User: How does this starting nanobody sit on its target, chemosensory protein 17 from Ditrysia?

Target: MRSAILLTILALVTMSLAEDAEKKEEKGKENEDKYTDRFDSLNVDEIVANRRLLVPYIKCALDRGRCTPEGKEMKAHIQDAMQTACKKCTDKQKAGARQVVNHIKDNEKIYWDELTNKYDPKGEYKPVYEAFLAGKDPQ

Starting nanobody: EVQLVESGGGLVQPGRSLTLSCAASGSLFDDDVNGWYRQAPGKQRELVAAISNSWKTYADSVKGRFTISRDNAKNSIYLQMNSLRPEDTALYYCARQRSGYDSKNYWGQGTQVTVSS

The predicted pose of the binder on its target:
Amino acid sequence: MRSAILLTILALVTMSLAEDAEKKEEKGKENEDKYTDRFDSLNVDEIVANRRLLVPYIKCALDRGRCTPEGKEMKAHIQDAMQTACKKCTDKQKAGARQVVNHIKDNEKIYWDELTNKYDPKGEYKPVYEAFLAGKDPQ
Amino acid sequence: EVQLVESGGGLVQPGRSLTLSCAASGSLFDDDVNGWYRQAPGKQRELVAAISNSWKTYADSVKGRFTISRDNAKNSIYLQMNSLRPEDTALYYCARQRSGYDSKNYWGQGTQVTVSS
């Protein structure tokens, strides 16, 4: 099970604003409360295996580096995903989110703590996103 | 393989200063992230300060009082702690995230800092 911050980040950033007007996806109900899945082709396995691919997304989220278009989209959704246990994520996005974020929590501890301090400085949502990461969220 | 050894802890009075050092085995890389954590009894370990080649960060509770620094030639990181308060009493740990293909966390064994009258 993987952590929600960057996993939500990476899964959510698969979409751009240019795609928002269209919608869709083959998956799930066409509920307008879901994040778009346009960039589901993002290779999560490669990102977790190669720190050089991972760190730029972390730096973007921390305001310490340039954001790609995917990184900007990711950053725009971090707080909502953390606070809601990825409620607006598709099932595929949840799986990708758990993979990447658990990798960060387990292997990039300093970055993990900086991310949680930035996006949940009072620790209010820790029970929510930790349950999501362990696969125990109520969704 | 990286080993981290902290030193410089001790008993000090409030308002005084203390410098913690962390010696690392092996080479430091530019993309390595180093940090100081602390854990008070009954509390969770918290990030106090972190440093990379291009940035430093501090917990709000220590900003303006603590300074983290790194000396790559000596494979060492430091925490200068000024204006110490009883609330700074904790076991202080050095940590590192090493660059490369695989992410890895390394921890020291800790050095005790006690701030008391």
């Amino acid at each position: 099970m993987r952590s929600a911050i960057l996993l939500t980040i990476l899964a959510l950033v698969t979409m751009s604003l240019a795609e928002d007007a269209e919608k869709k996806e083959e998956k799930g109900k066409e509920n307008e409360d879901k994040y778009t899945d346009r960039f589901d082709s993002l290779n999560v396995d490669e990102i977790v295996a190669n720190r050089r691919l991972l760190v730029p997304y972390i730096k973007c989220a921390l305001d310490r580096g340039r954001c790609t278009p995917e990184g900007k989209e990711m950053k725009a959704h971090i707080q909502d995903a953390m606070q809601t246990a990825c409620k607006k994520c598709t099932d595929k996005q949840k799986a990708g989110a758990r993979q990447v974020v658990n990798h960060i929590k387990d292997n990039e501890k300093i970055y993990w703590d900086e991310l949680t301090n930035k996006y949940d400085p009072k620790g209010e949502y820790k029970p929510v996103y930790e349950a999501f990461l362990a696969g125990k969220d109520p969704q | 393989e990286v080993q981290l050894v902290e030193s410089g802890g001790g008993l000090v009075q409030p308002g005084r200063s203390l410098t913690l050092s962390c010696a690392a085995s092996g080479s430091l890389f530019d993309d390595d992230v180093n940090g100081w954590y602390r854990q008070a009894p009954g509390k969770q370990r918290e990030l106090v300060a972190a440093i990379s080649n291009s940035w430093k960060t501090y917990a709000d509770s220590v900003k303006g009082r603590f300074t983290i620094s790194r000396d790559n030639a000596k494979n060492s990181i430091y925490l200068q702690m000024n204006s110490l308060r009883p609330e700074d009493t904790a076991l202080y740990y050095c940590a590192r995230q090493r660059s490369g293909y695989d992410s890895k966390n390394y921890w020291g064994q800790g050095t005790q800092v006690t701030v008391s009258s």

Reply: The structures are computed, so every effect on binding is a prediction. Numbering runs sequentially along each chain, without an antibody scheme.

The binder's V33, Y37, L47, Q97 and W107 gather around the target's mostly helical stretch from E108 to D113. In CDR2, W55 rests against target R64, Y111 and E114, while T57 hydrogen-bonds to E114.

User: What does V33->A + S52->E do to the binder?

Reply: V33 in CDR1 touches target I110 and Y111, while S52 in CDR2 has no steady partner. This step is predicted to improve binding greatly, and both mutations carry forward. A33 keeps the I110 contact. E52 forms salt bridges with target K59 and R64, and both touches and hydrogen-bonds to Y111. Matching an acid to this basic patch probably helps, though neither mutation is tested alone.

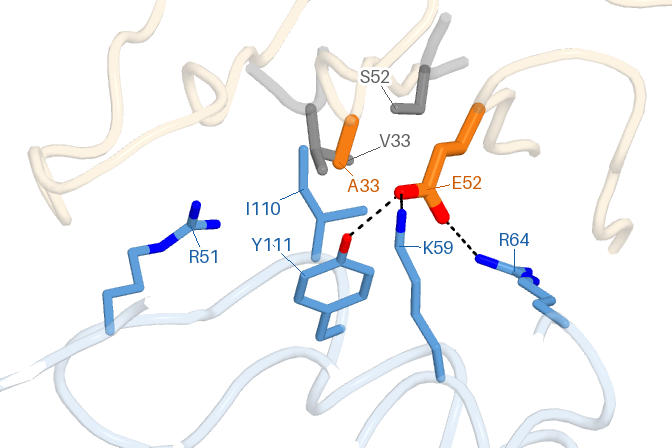
V33->A + S52->E near target K59, R64, I110 and Y111, with old side chains gray, new ones orange and target residues blue. The close-ups each come from a single predicted structure, whose polar contacts are dashed; a bond that most other predictions lack is treated as absent in the text.

User: What about W55->F + T57->I + D102->T?

Reply: W55 lies against target R64, T57 hydrogen-bonds to target R64 and E114, and D102 in CDR3 grazes target R51. The combination is predicted to impair binding relative to the best design so far. F55 and T102 keep similar contacts, but I57 hardly reaches its partners. Losing threonine's hydroxyl, and its hydrogen bonds, may contribute.

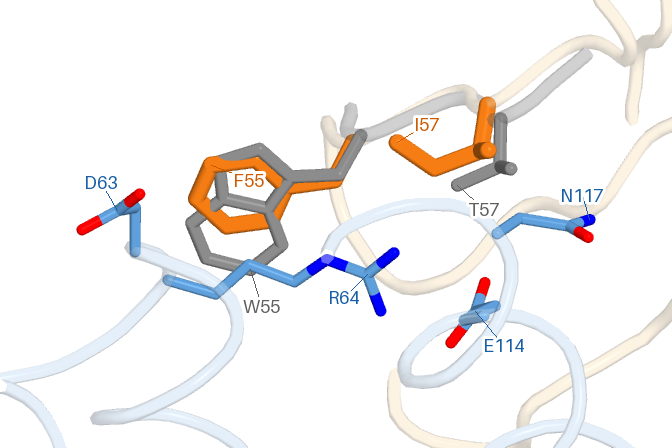
W55->F + T57->I beside target D63, R64, E114 and N117.

User: And Q97->D + D102->Y?

Reply: Q97 in CDR3 rests on target E108, and D102 is peripheral. Together these mutations are predicted to impair binding severely. D97 hydrogen-bonds to the target backbone at K109 and I110 but brings a negative charge close to E108, suggesting repulsion. Y102 only brushes target N107.

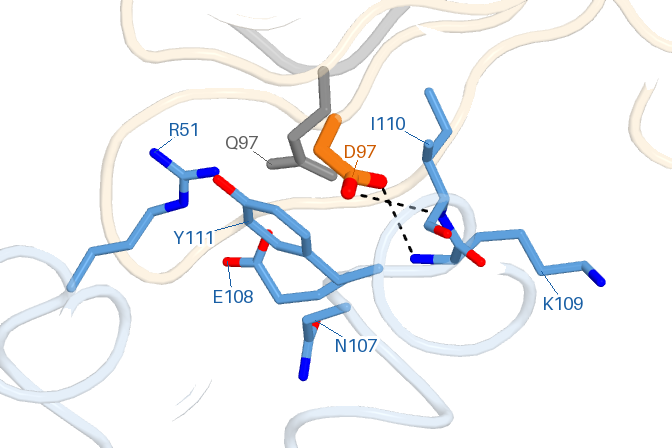
Q97->D near target E108, K109 and I110.

User: How does R96->Y + Q97->I + S99->E fare?

Reply: On either side of Q97, R96 skims target I110 and S99 skims target R51. Predicted binding is heavily impaired, even though E99 gains a salt bridge to R51 and I97 contacts target E108 and I110. Y96 stays marginal. These contacts do not explain the loss.

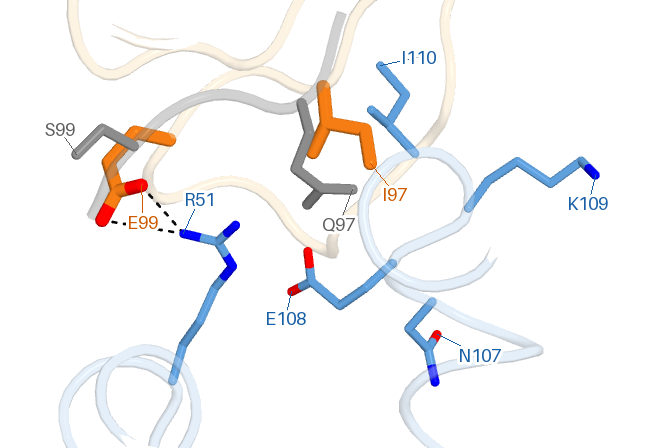
Q97->I + S99->E with target R51, E108 and I110.

User: What happens with E52->W + R96->F?

Reply: E52 pairs with target K59 and R64, whereas R96 scarcely meets target I110. This step is predicted to impair binding sharply. No reliable pose emerges, so the new contacts are unknown. Replacing the acid with a bulky neutral ring plausibly disrupts the fit at the basic patch.

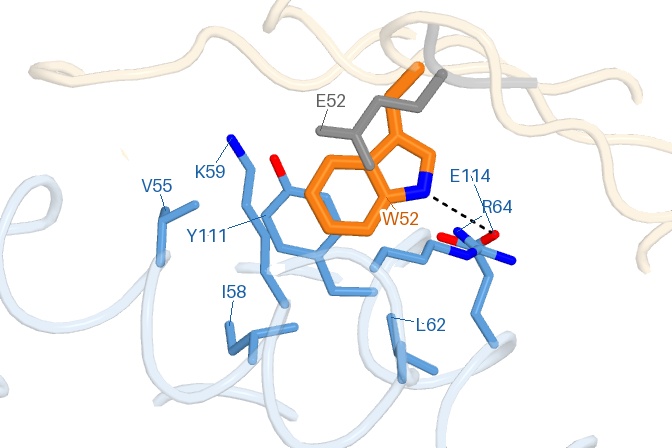
E52->W near target K59, R64 and Y111.

User: What about W55->E alone?

Reply: Tryptophan's ring lies against target R64, and replacing it is predicted to impair binding greatly. E55 still touches R64 but forms no salt bridge, and the binder's T57 stops packing against target E114. An opposite charge apparently cannot substitute for the ring.

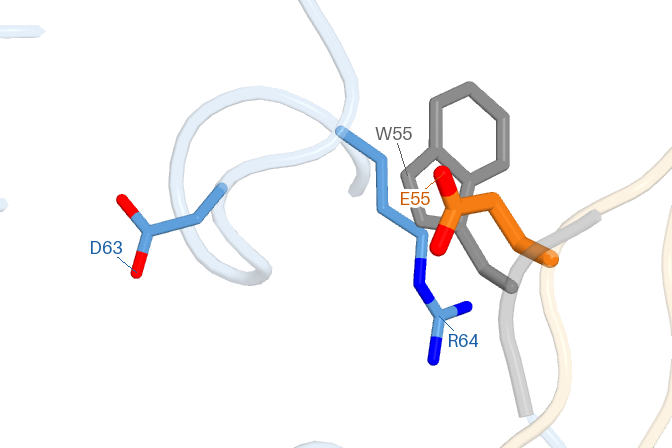
W55->E beside target D63 and R64.

User: And W55->T?

Reply: Starting from the same ring contact, modelled binding is again strongly impaired. T55 reaches target R64, but a small side chain probably covers much less of it.

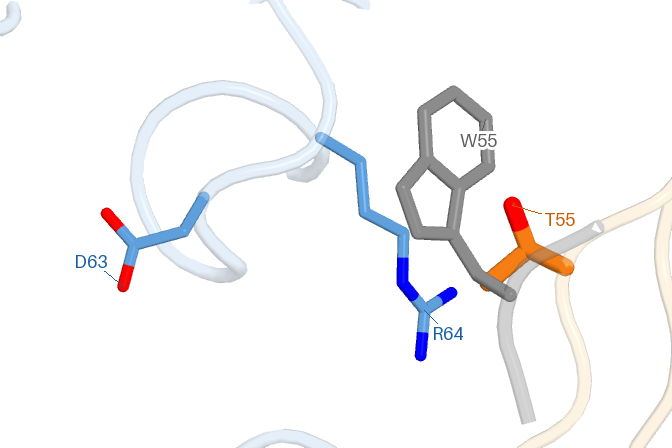
W55->T with target D63 and R64.

User: How about W55->Q?

Reply: This exchange of the ring at target R64 is also predicted to impair binding severely. Q55 retains that contact, while the binder's Q44 loses its hydrogen bond to target K126. The series suggests that arginine's flat, charged group prefers an aromatic face, consistent with the milder loss in the step containing F55.

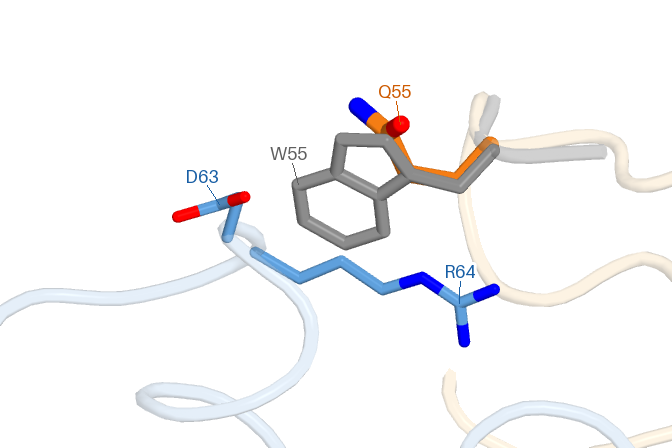
W55->Q near target D63 and R64.

User: What does Y101->G do?

Reply: Y101 in CDR3 leans on target R52. Predicted binding is essentially unchanged, and the mutation is not kept. G101 grazes target R51, to which the binder's S99 gains a backbone hydrogen bond. This ring seems dispensable.

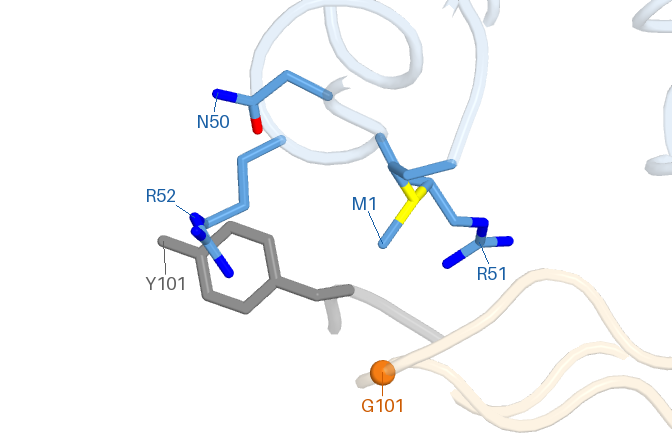
Y101->G near target N50, R51 and R52.

User: And N53->P + T57->V?

Reply: N53 has no lasting target contact, while T57 hydrogen-bonds to target R64 and E114. The pair is predicted to impair binding greatly. P53 makes no steady contact either, V57 loses those bonds, and the binder's E52 now sits near the like-charged target E114. Valine resembles threonine in shape, which points to the missing hydroxyl, though proline may also distort CDR2.

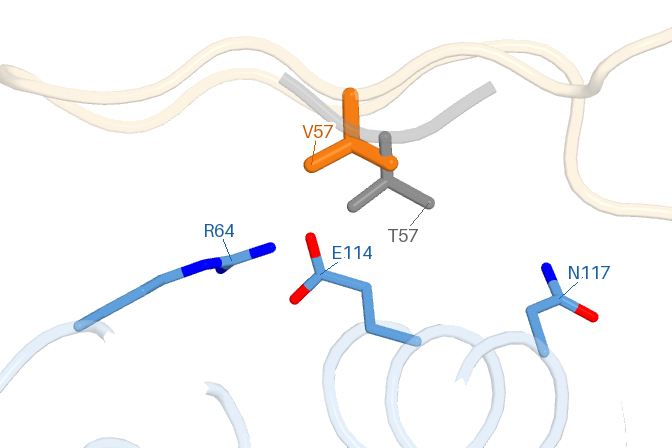
T57->V with target R64, E114 and N117.

User: What follows from E52->Y + R98->D?

Reply: E52 bridges target K59 and R64, and R98 has a backbone hydrogen bond to target R51. Expected binding is badly impaired, with no dependable pose to inspect. Losing the salt bridges is again a plausible cause, although the charge reversal at 98 could contribute.

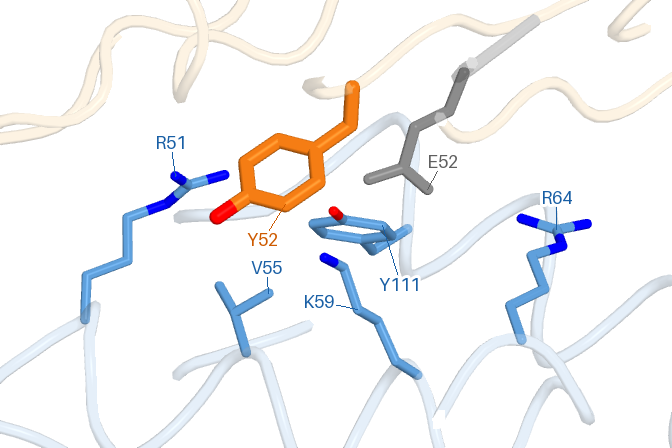
E52->Y near target K59, R64 and Y111.

User: What about N105->L?

Reply: N105 in CDR3 hydrogen-bonds to the target backbone at N107. Leucine is predicted to improve binding and joins the best design so far. It settles against target K109 and I110, while the binder's Q97 gains a bond to K109's backbone and S103 meets target R51. Covering isoleucine and lysine's hydrocarbon stem probably outweighs the lost hydrogen bond.

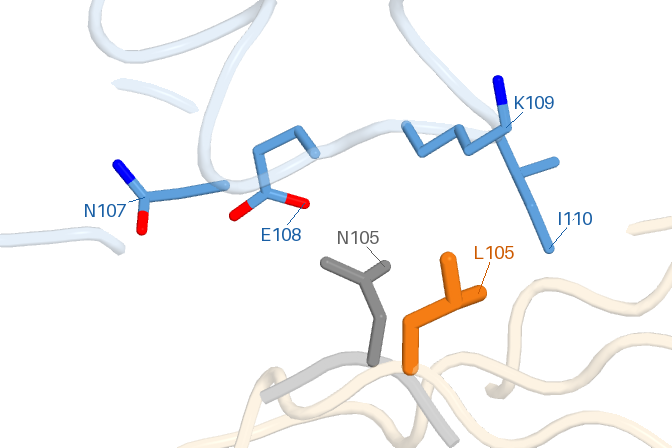
N105->L beside target N107, K109 and I110.

User: How does A33->T + N34->L compare with that?

Reply: A33 sits against target I110, which N34 only brushes. Predicted binding holds about level, so neither mutation stays. T33 and L34 reproduce those contacts, apparently adding little.

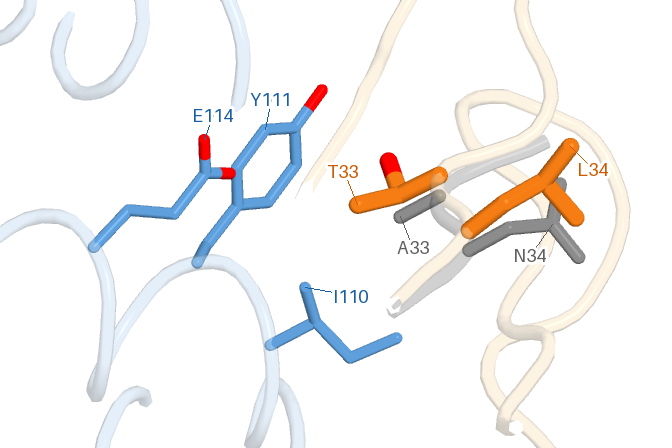
A33->T + N34->L near target I110, Y111 and E114.

User: And T57->Q + Q97->D?

Reply: T57 bonds to target R64 and E114. Q97 now bonds to the target backbone at N107 and K109, besides touching E108. This step is predicted to impair binding strongly. Q57 reaches E114's backbone but loses R64, and D97 gains a salt bridge to target R51 yet sits close to E108. Lost bonds and charge repulsion may both matter.

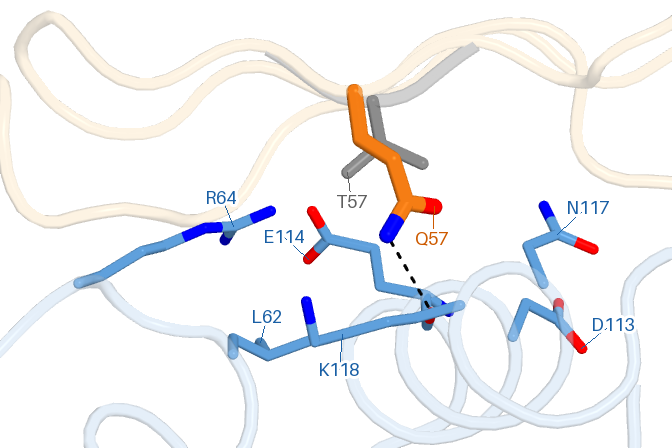
T57->Q with target R64, E114 and N117.

User: What does Q97->K + R98->T + Y101->P do?

Reply: Q97 has those same contacts, R98 grazes target R51, and Y101 now lacks a steady partner. The trio is predicted to improve binding and becomes the best design so far. K97 keeps the backbone bond to target N107 and rests on target E108, while T98 and P101 remain peripheral. Lysine may suit the acidic E108 despite lying near the positive R51, and proline may stiffen CDR3, but their effects cannot be separated.

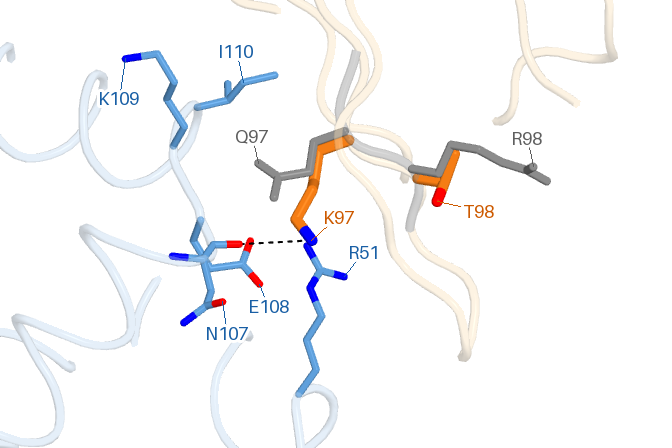
Q97->K + R98->T near target R51, N107 and E108.

User: What about A59->H + K97->Y + S103->F?

Reply: A59 skims target N117, K97 engages target N107 and E108, and S103 hydrogen-bonds to target R51. Modelled binding is greatly impaired. H59 stays marginal, Y97 shifts to target K109 and I110, and F103 touches R51 without the hydrogen bond. The binder's T57 and Y58 also lose contact with N117. These losses may outweigh a new salt bridge from binder D32 to R51.

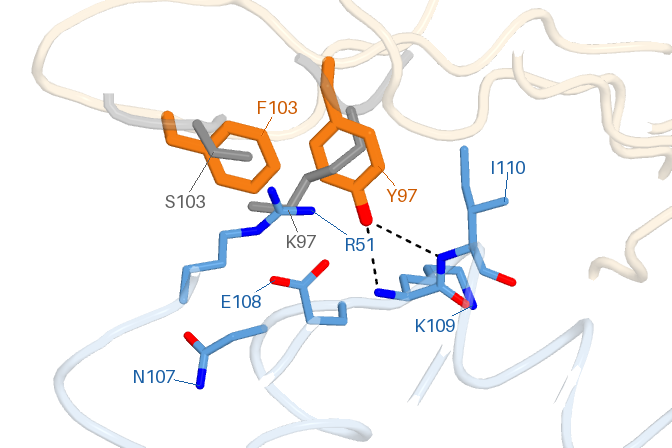
K97->Y + S103->F with target R51, E108, K109 and I110.

User: And N34->D + A95->V?

Reply: Both original residues lie at the fringe of target I110. Little change in binding is predicted, and the step is not kept. D34 remains marginal and V95 makes fuller contact with I110. The binder's Y37 gains a bond to target K109's backbone, but K97 stops packing against target E108, so gains and losses may cancel.

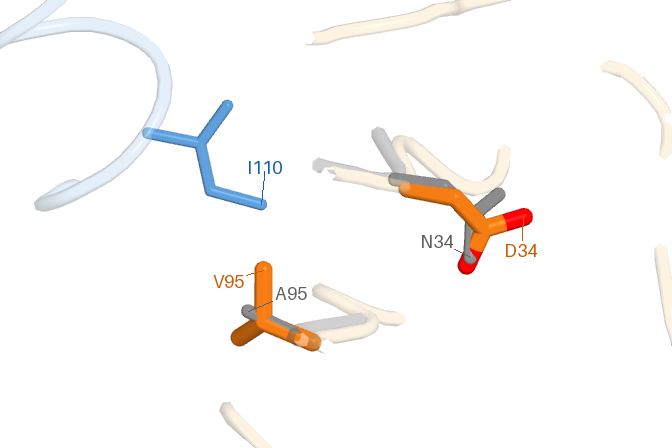
N34->D + A95->V beside target I110.

User: Which design ranks highest overall?

Reply: The one carrying V33->A + S52->E + Q97->K + R98->T + Y101->P + N105->L, a set predicted to improve binding greatly over the start.

Final nanobody: EVQLVESGGGLVQPGRSLTLSCAASGSLFDDDANGWYRQAPGKQRELVAAIENSWKTYADSVKGRFTISRDNAKNSIYLQMNSLRPEDTALYYCARKTSGPDSKLYWGQGTQVTVSS

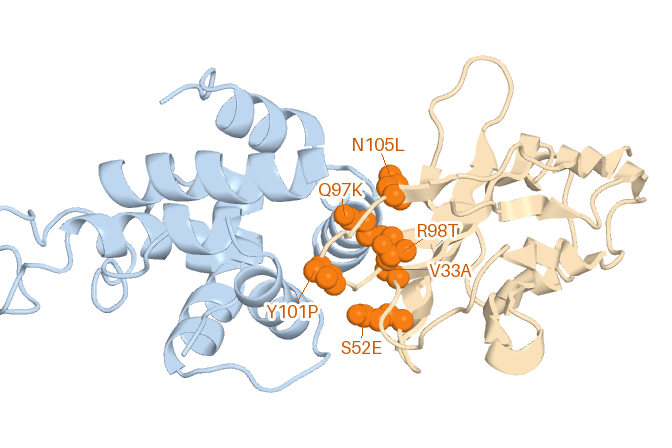
The whole final complex, with the target pale blue, the binder pale orange and side chains that differ from the start as orange spheres.

User: So what does this target want from a binder?

Reply: The predictions favor a CDR2 fitted around target R64: glutamate at 52 to pair with it and target K59, tryptophan at 55 to cover it, and threonine at 57 to hydrogen-bond to it and target E114. Target K109 and I110 suit nonpolar contact from the binder's A33, L105 and W107, while framework Y37 and L47 meet target D113. At binder position 97, a long polar side chain, lysine or glutamine, is favored beside target E108.

The predictions disfavor aromatics at 52, nonaromatic polar replacements at 55, loss of the hydroxyl at 57, and aspartate, isoleucine or tyrosine at 97. Binder positions 34 and 101 appear more tolerant. The preferences at 55 and 105 rest on single mutations, while those at 52, 57 and 97 are inferred from combined steps.